# Fitting a nanobody to the helices of a YqcC-like protein

How does a binder grip a surface that mixes charge with grease? On this YqcC-like domain-containing protein, from an unclassified Halothiobacillus, the site is a helical face where carboxylates and arginines lie beside leucines and aromatic rings. Polar groups that give up water need new partners, while nonpolar patches need a close fit.

Target sequence: MGGAIMASKTPSASELFSLLDEIAHILREIGLNTERPTDAAMASTAPFCFDTLAFHAWLEWVFLPRMQQTIEQERNLAAPCNIAPLAEYQFATYAEPTHHLLALLTELDTQINAYFHLPMENQK

Starting nanobody: EVKLVESGGGLVQPGGSLRLSCAASGSTVRISYMGWYRQTPGKQRDLVADITRRGSARYGDSVKGRFTISRDNTKNTVYLQMNSLKPEDTAVYYCYGYVNPDRDYWGQGTQVTVSS

Folding the sequences together gives this model.
Amino acid sequence: MGGAIMASKTPSASELFSLLDEIAHILREIGLNTERPTDAAMASTAPFCFDTLAFHAWLEWVFLPRMQQTIEQERNLAAPCNIAPLAEYQFATYAEPTHHLLALLTELDTQINAYFHLPMENQK
Amino acid sequence: EVKLVESGGGLVQPGGSLRLSCAASGSTVRISYMGWYRQTPGKQRDLVADITRRGSARYGDSVKGRFTISRDNTKNTVYLQMNSLKPEDTAVYYCYGYVNPDRDYWGQGTQVTVSS
Repeated sequence: MGGAIMASKTPSASELFSLLDEIAHILREIGLNTERPTDAAMASTAPFCFDTLAFHAWLEWVFLPRMQQTIEQERNLAAPCNIAPLAEYQFATYAEPTHHLLALLTELDTQINAYFHLPMENQK
Repeated sequence: EVKLVESGGGLVQPGGSLRLSCAASGSTVRISYMGWYRQTPGKQRDLVADITRRGSARYGDSVKGRFTISRDNTKNTVYLQMNSLKPEDTAVYYCYGYVNPDRDYWGQGTQVTVSS
């Protein structure tokens, strides 16, 4: 029996929630958690709120909650999840130890796209 | 709503052990990770340990190697094994549950006293 059969097929919503939880947890472990941003900052229309939020704050306060809500409310994604290449670019200048966080985000892209039956995005 | 119920606190001699338990009720809310903070009079609550559903744990620096956190997902219960206890571990220990993105749940606390 293959050790990753469930991970390589359609994951359950529960498995996705557990992965989102790991990401929130590692953010706190490596000191990248923040206080809640203002409603105005989180309502930015710029991609990833780049004009108002640090990337890790956007992950914590915008990306993770929206993904959780999308799964909970059984809504569709408009496009494949492809957060890992952006995260790799953004974390390149971080002093914090982001390697494990990046690995989790890479796993998330795979699992989310499998869950929503979307094509896997390779890095660009 | 989530209620967190602690048990297992008490009085123990230095070098002794205690095991804390915390059960979460109101299970319609998924708890992202659970654990403990502790507080002495006049100070802020400090992280002791927490753990995710996948088993990823973190520990406060002063308890690493002496305390072990574990979680039974089927019972929504987290356990803290506290070994080699020292007087400085004396505190109220609060069970903690985090619900993503920003909801914290706290138990009422259980006193741990380490004294000869």

Nothing here is measured: structures and binding outcomes alike are computed predictions. Numbering runs sequentially along each chain and follows no antibody scheme.

At the start, the nanobody's CDR1 loop lies against the target's Phe17, Asp21, His25 and Arg28. CDR2 gathers around Glu22 and His25, and CDR3 reaches Arg28, Arg36, Trp61 and Pro65. Each trial makes one replacement in the working design, the best nanobody so far.

## Trial 1

Q: What does glutamine in place of Tyr98, in CDR3, do?

A: The variant is far less likely to bind, by the model. Tyrosine packs against the target's Arg28, and with glutamine no reliable pose emerges. An aromatic face probably suits that arginine better than a flexible amide.

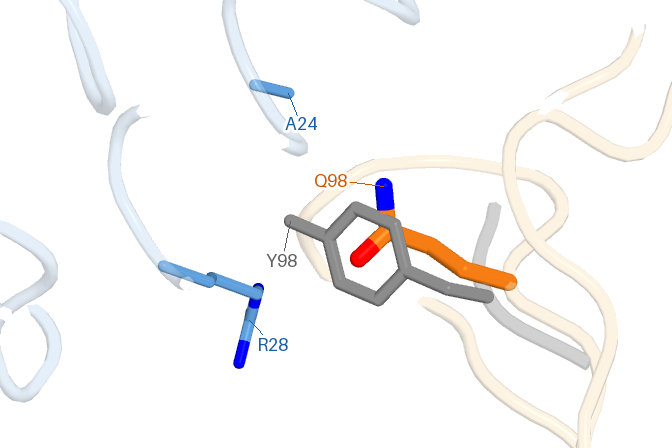
Glutamine in place of Tyr98, overlaid on the earlier pose near Ala24 and Arg28, with the old side chain gray, the new one orange and target residues blue. Each close-up shows one of several predicted models, with close polar atoms joined by dashes; the text goes by what most predictions agree on, which may be fewer bonds.

## Trial 2

Q: How about leucine in place of Ile31, in CDR1?

A: It is expected to bind about as well. Neither side chain touches the target consistently, and Ile31 stays.

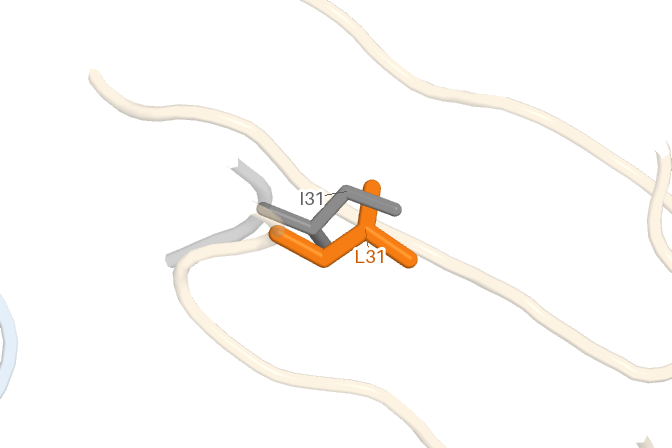
Leucine in place of Ile31, with no target residue close enough to draw.

## Trial 3

Q: What happens with arginine in place of Tyr33, in CDR1?

A: A much weaker binder is expected. Tyrosine rests on the target's His25 and Arg28 and hydrogen-bonds to the latter. The variant has no dependable pose, plausibly because it trades that ring for a positive charge beside another.

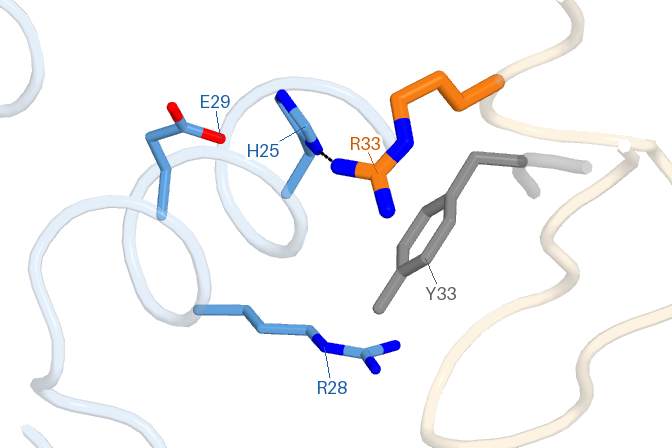
Arginine in place of Tyr33, near target His25, Arg28 and Glu29.

## Trial 4

Q: And histidine in place of Asn100, in CDR3?

A: By the model, this design is more likely to bind. Asparagine only grazes the target's Ala24 and Gln68. Histidine packs against Ala24, Glu60, Leu64 and Pro65 and hydrogen-bonds to the Glu60 backbone. Its ring seems to fill a largely nonpolar spot while satisfying a polar partner. His100 joins the working design.

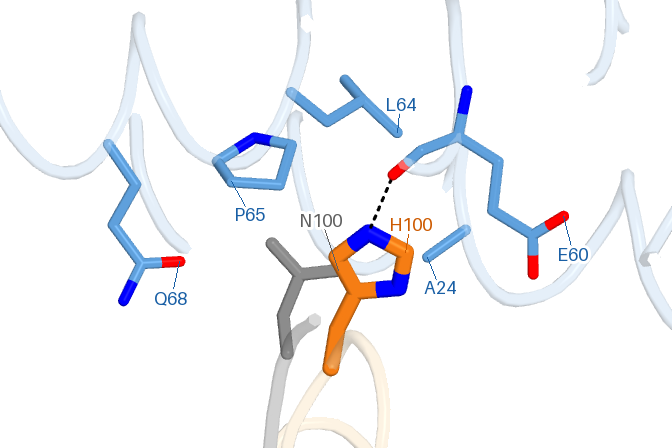
Histidine in place of Asn100, among target Ala24, Glu60, Leu64, Pro65 and Gln68.

## Trial 5

Q: What follows from asparagine in place of Ser32, in CDR1?

A: The variant is expected to be a far weaker binder. Both residues pack against and hydrogen-bond to the target's Asp21, but the binder's Arg30 loses a hydrogen bond to target Gln68. The larger side chain may nudge the loop, though the contacts hardly explain so large a drop.

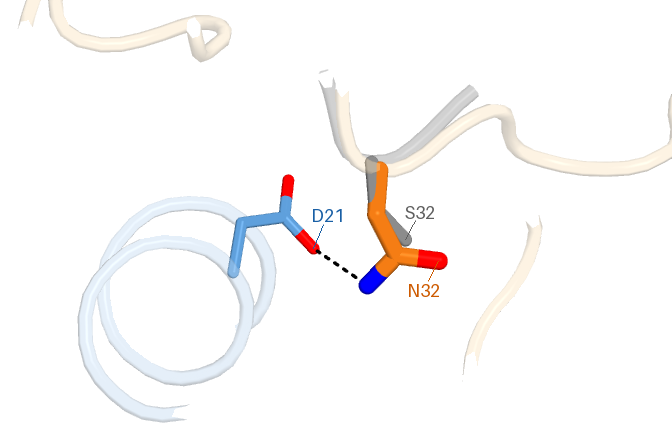
Asparagine in place of Ser32, beside target Asp21.

## Trial 6

Q: What about lysine in place of Arg30, in CDR1?

A: Binding becomes much less likely, by the model. Arginine packs on the target's Phe17, forms a salt bridge with Asp21 and hydrogen-bonds to Gln68. Lysine keeps the charge but yields no trustworthy pose, suggesting that the broad guanidinium group matters for serving several partners.

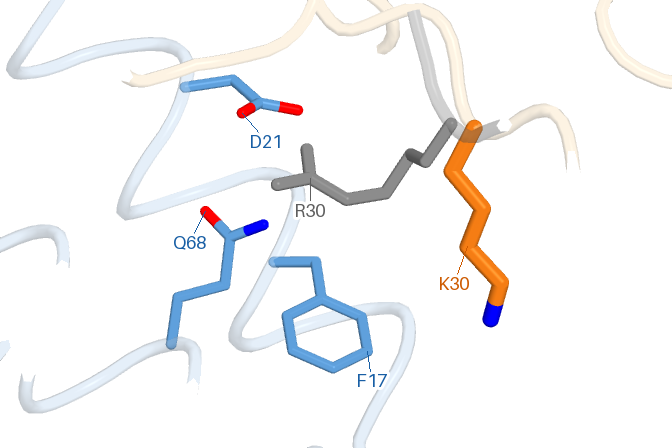
Lysine in place of Arg30, near target Phe17, Asp21 and Gln68.

## Trial 7

Q: How does tryptophan in place of Tyr98 fare?

A: It is expected to be a weaker binder. Tryptophan keeps the packing on target Arg28 and adds Ala24, but the binder's Asp102 loses its salt bridge to target Arg36. Unlike glutamine it preserves a pose, although its bulk may disturb CDR3.

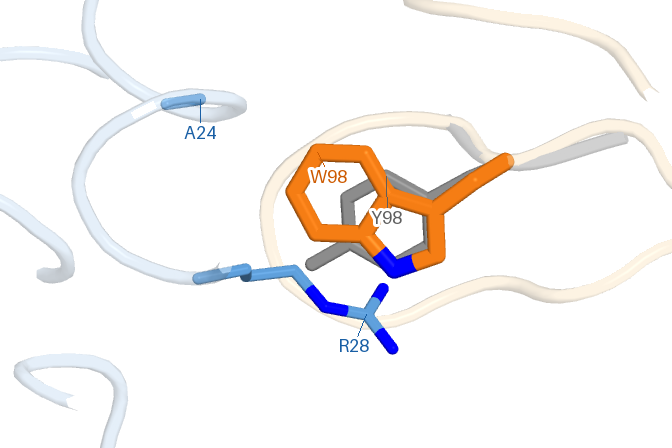
Tryptophan in place of Tyr98, beside target Ala24 and Arg28.

## Trial 8

Q: What comes of proline in place of Arg30?

A: The model makes this variant far less likely to bind, and finds no convincing pose. Proline cannot reproduce arginine's polar bonds to the target's Asp21 and Gln68, and it may also constrain the loop.

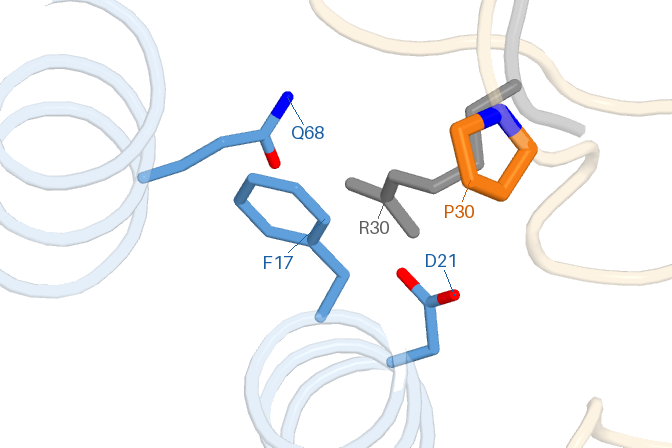
Proline in place of Arg30, overlaid on the earlier pose near target Phe17, Asp21 and Gln68.

## Trial 9

Q: What changes with leucine in place of Ala57, in CDR2?

A: By the model, binding is about as likely as before. Either residue merely brushes the target's His25, so the added bulk finds no new partner. Ala57 remains.

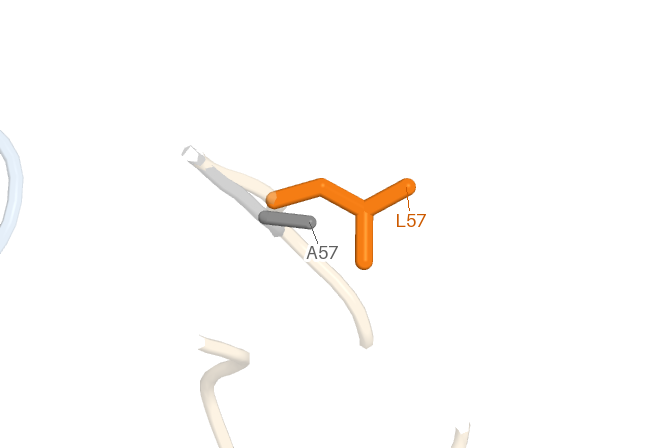
Leucine in place of Ala57, with no target residue near enough to show.

## Trial 10

Q: And leucine in place of Thr52, in CDR2?

A: Expect a much weaker binder, says the model. Threonine hydrogen-bonds to the target's Glu22 and packs against Glu22 and His25. Leucine gives no settled pose, probably because it is bulkier and has no hydroxyl for the carboxylate.

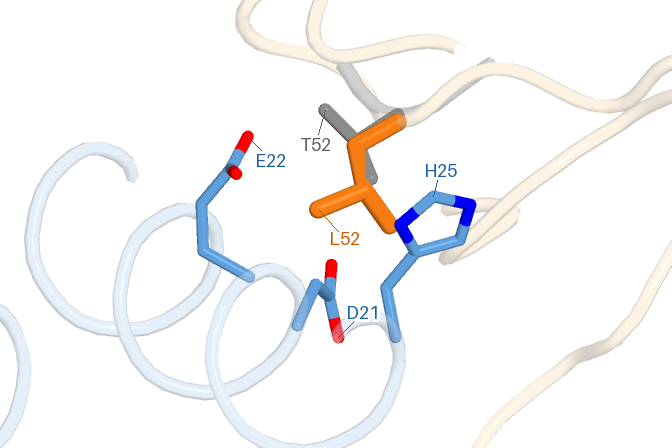
Leucine in place of Thr52, overlaid on the earlier pose near target Asp21, Glu22 and His25.

## Trial 11

Q: What does histidine in place of Ser56, in CDR2, bring?

A: This variant is far less likely to bind, by the model. Serine hydrogen-bonds to the target's Glu22, whereas histidine only leans against it. Packing seems a poor substitute for that bond.

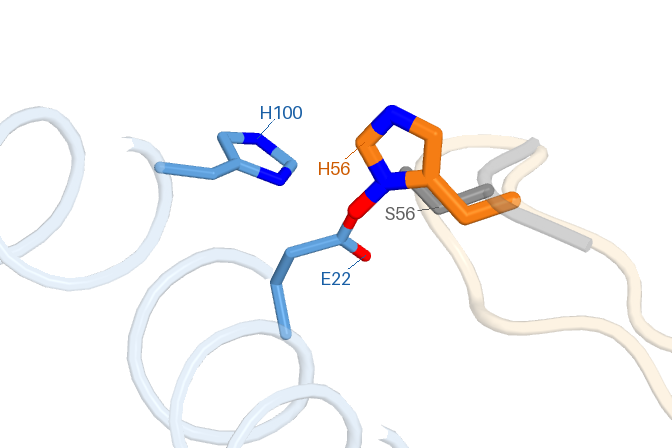
Histidine in place of Ser56, near Glu22 and the target's own His100.

## Trial 12

Q: What happens with glycine in place of Asp102, in CDR3?

A: The result is expected to be a stronger binder. Aspartate forms a salt bridge with the target's Arg36 and packs on Trp61. Glycine scarcely reaches Trp61, and the binder's Tyr98 also stops packing on target Arg28. These losses do not explain the gain, though a more flexible backbone might. Gly102 is carried forward.

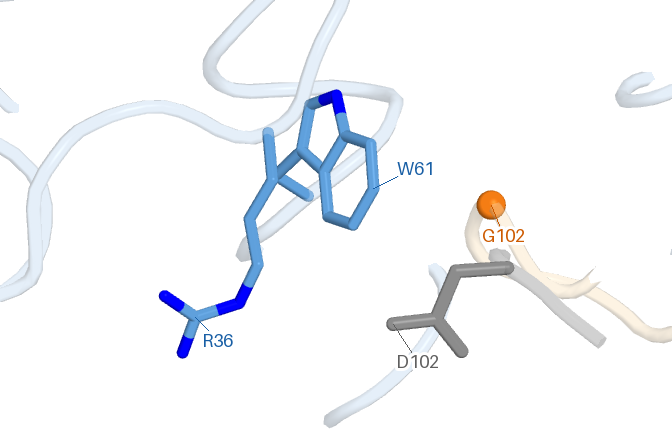
Glycine in place of Asp102, near target Arg36 and Trp61.

## Trial 13

Q: How about leucine in place of Ser56?

A: A far weaker binder is expected. Like histidine, leucine packs on target Glu22 without serine's hydrogen bond. The binder's Arg54 gains a salt bridge to Glu22 but leaves target Leu19, apparently too little compensation.

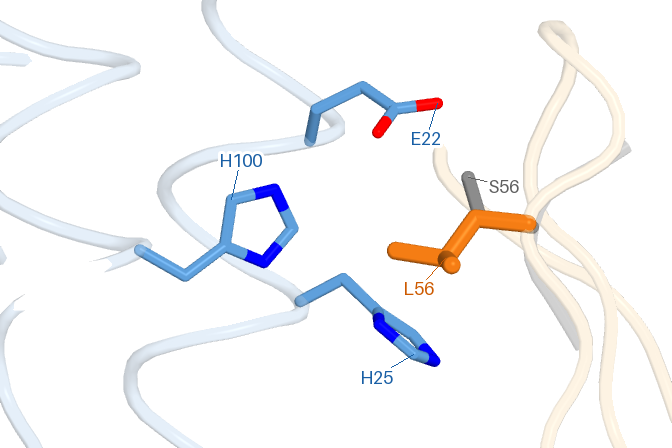
Leucine in place of Ser56, near the target's Glu22, His25 and His100.

## Trial 14

Q: What follows from aspartate in place of Thr52?

A: By the model, binding is much less likely. The nanobody adopts a different pose, in which aspartate packs and forms a salt bridge with target Arg28 but sits near the like-charged Glu29. As with leucine, the missing hydroxyl bond to target Glu22 is a likely cause.

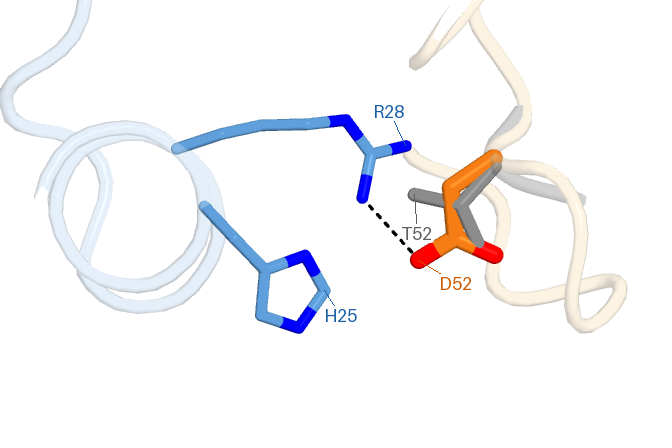
Aspartate in place of Thr52, with the two designs overlaid near target His25 and Arg28.

## Trial 15

Q: And tyrosine in place of Ser56?

A: It is expected to be a weaker binder. Tyrosine packs on the target's His25, Glu29 and His100 and hydrogen-bonds to Glu29, while the binder's Arg54 again trades Leu19 for a salt bridge with Glu22. The new contacts may soften the loss of serine's bond to Glu22, since the drop is smaller than with histidine or leucine.

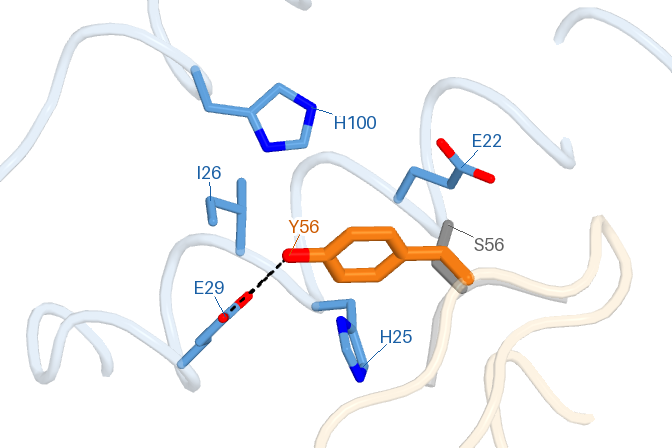
Tyrosine in place of Ser56, among the target's Glu22, His25, Ile26, Glu29 and His100.

## Trial 16

Q: What does leucine in place of Arg58, in CDR2, do?

A: This design is more likely to bind, by the model. Arginine packs on the target's His25 and Glu29 but lies close to the positive Arg28. Leucine keeps the Glu29 contact, and the binder's Tyr33 regains packing on Arg28 that had lapsed along the way. Relief of charge repulsion is a plausible reason. Leu58 enters the working design.

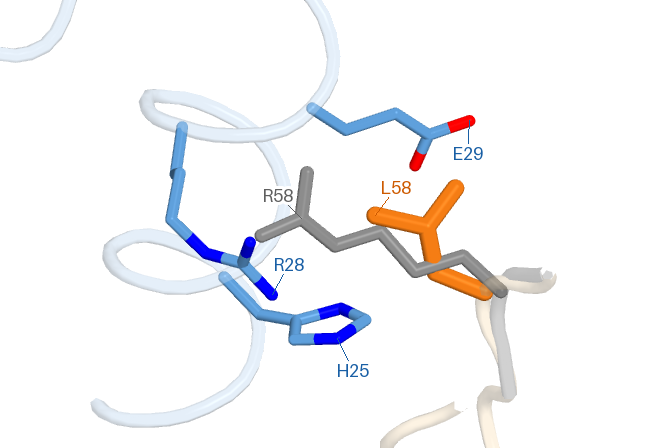
Leucine in place of Arg58, near target His25, Arg28 and Glu29.

## Trial 17

Q: What comes of leucine in place of Arg30?

A: A weaker binder is expected. Leucine gives up arginine's hold on the target's Phe17, Asp21 and Gln68, and only skims Gln68 and Glu72. The binder's Arg53 picks up a salt bridge to Asp21, perhaps limiting the damage compared with lysine or proline.

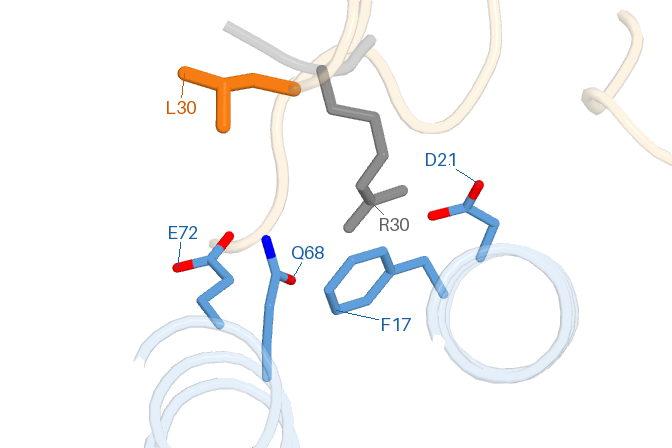
Leucine in place of Arg30, near target Phe17, Asp21, Gln68 and Glu72.

## What this target wants

The best design carries His100, Gly102 and Leu58. It has a confidently predicted interface and is expected to be a far stronger binder than the starting nanobody.

Its sequence: EVKLVESGGGLVQPGGSLRLSCAASGSTVRISYMGWYRQTPGKQRDLVADITRRGSALYGDSVKGRFTISRDNTKNTVYLQMNSLKPEDTAVYYCYGYVHPGRDYWGQGTQVTVSS

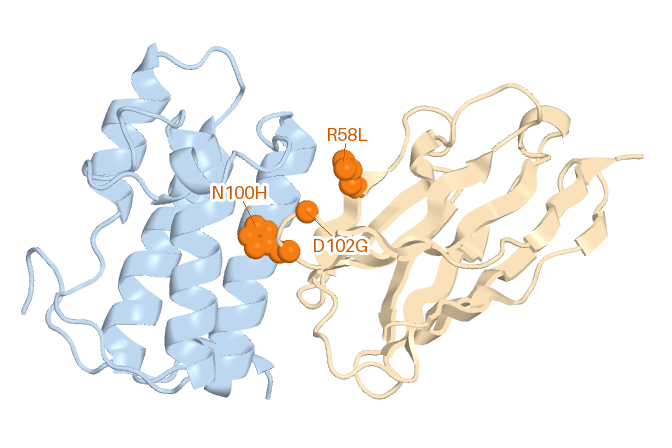
The whole final complex, with the target pale blue, the binder pale orange and side chains that differ from the start as orange spheres.

The predictions favor small hydroxyl side chains facing the target's acids: the binder's Ser32 at Asp21, and Thr52 and Ser56 at Glu22. They favor arginine at binder position 30, spanning Phe17, Asp21 and Gln68, and tyrosine at 33, against His25 and Arg28. In CDR3 they prefer histidine at 100, against Ala24, Glu60, Leu64 and Pro65, along with tyrosine at 98 and glycine at 102, for reasons the final contacts leave unclear.

Untested positions also support the modelled interface. The binder's Asp50 and framework Tyr37 bond to target Arg28, Arg54 pairs with Glu107, and Pro101 rests on Trp61 and Pro65.

The predictions discourage enlarging the serines, removing the Thr52 hydroxyl or placing positive charge near target Arg28, where a neutral leucine at binder position 58 does better. Extra contacts seem worth little when they cost a well-placed hydrogen bond.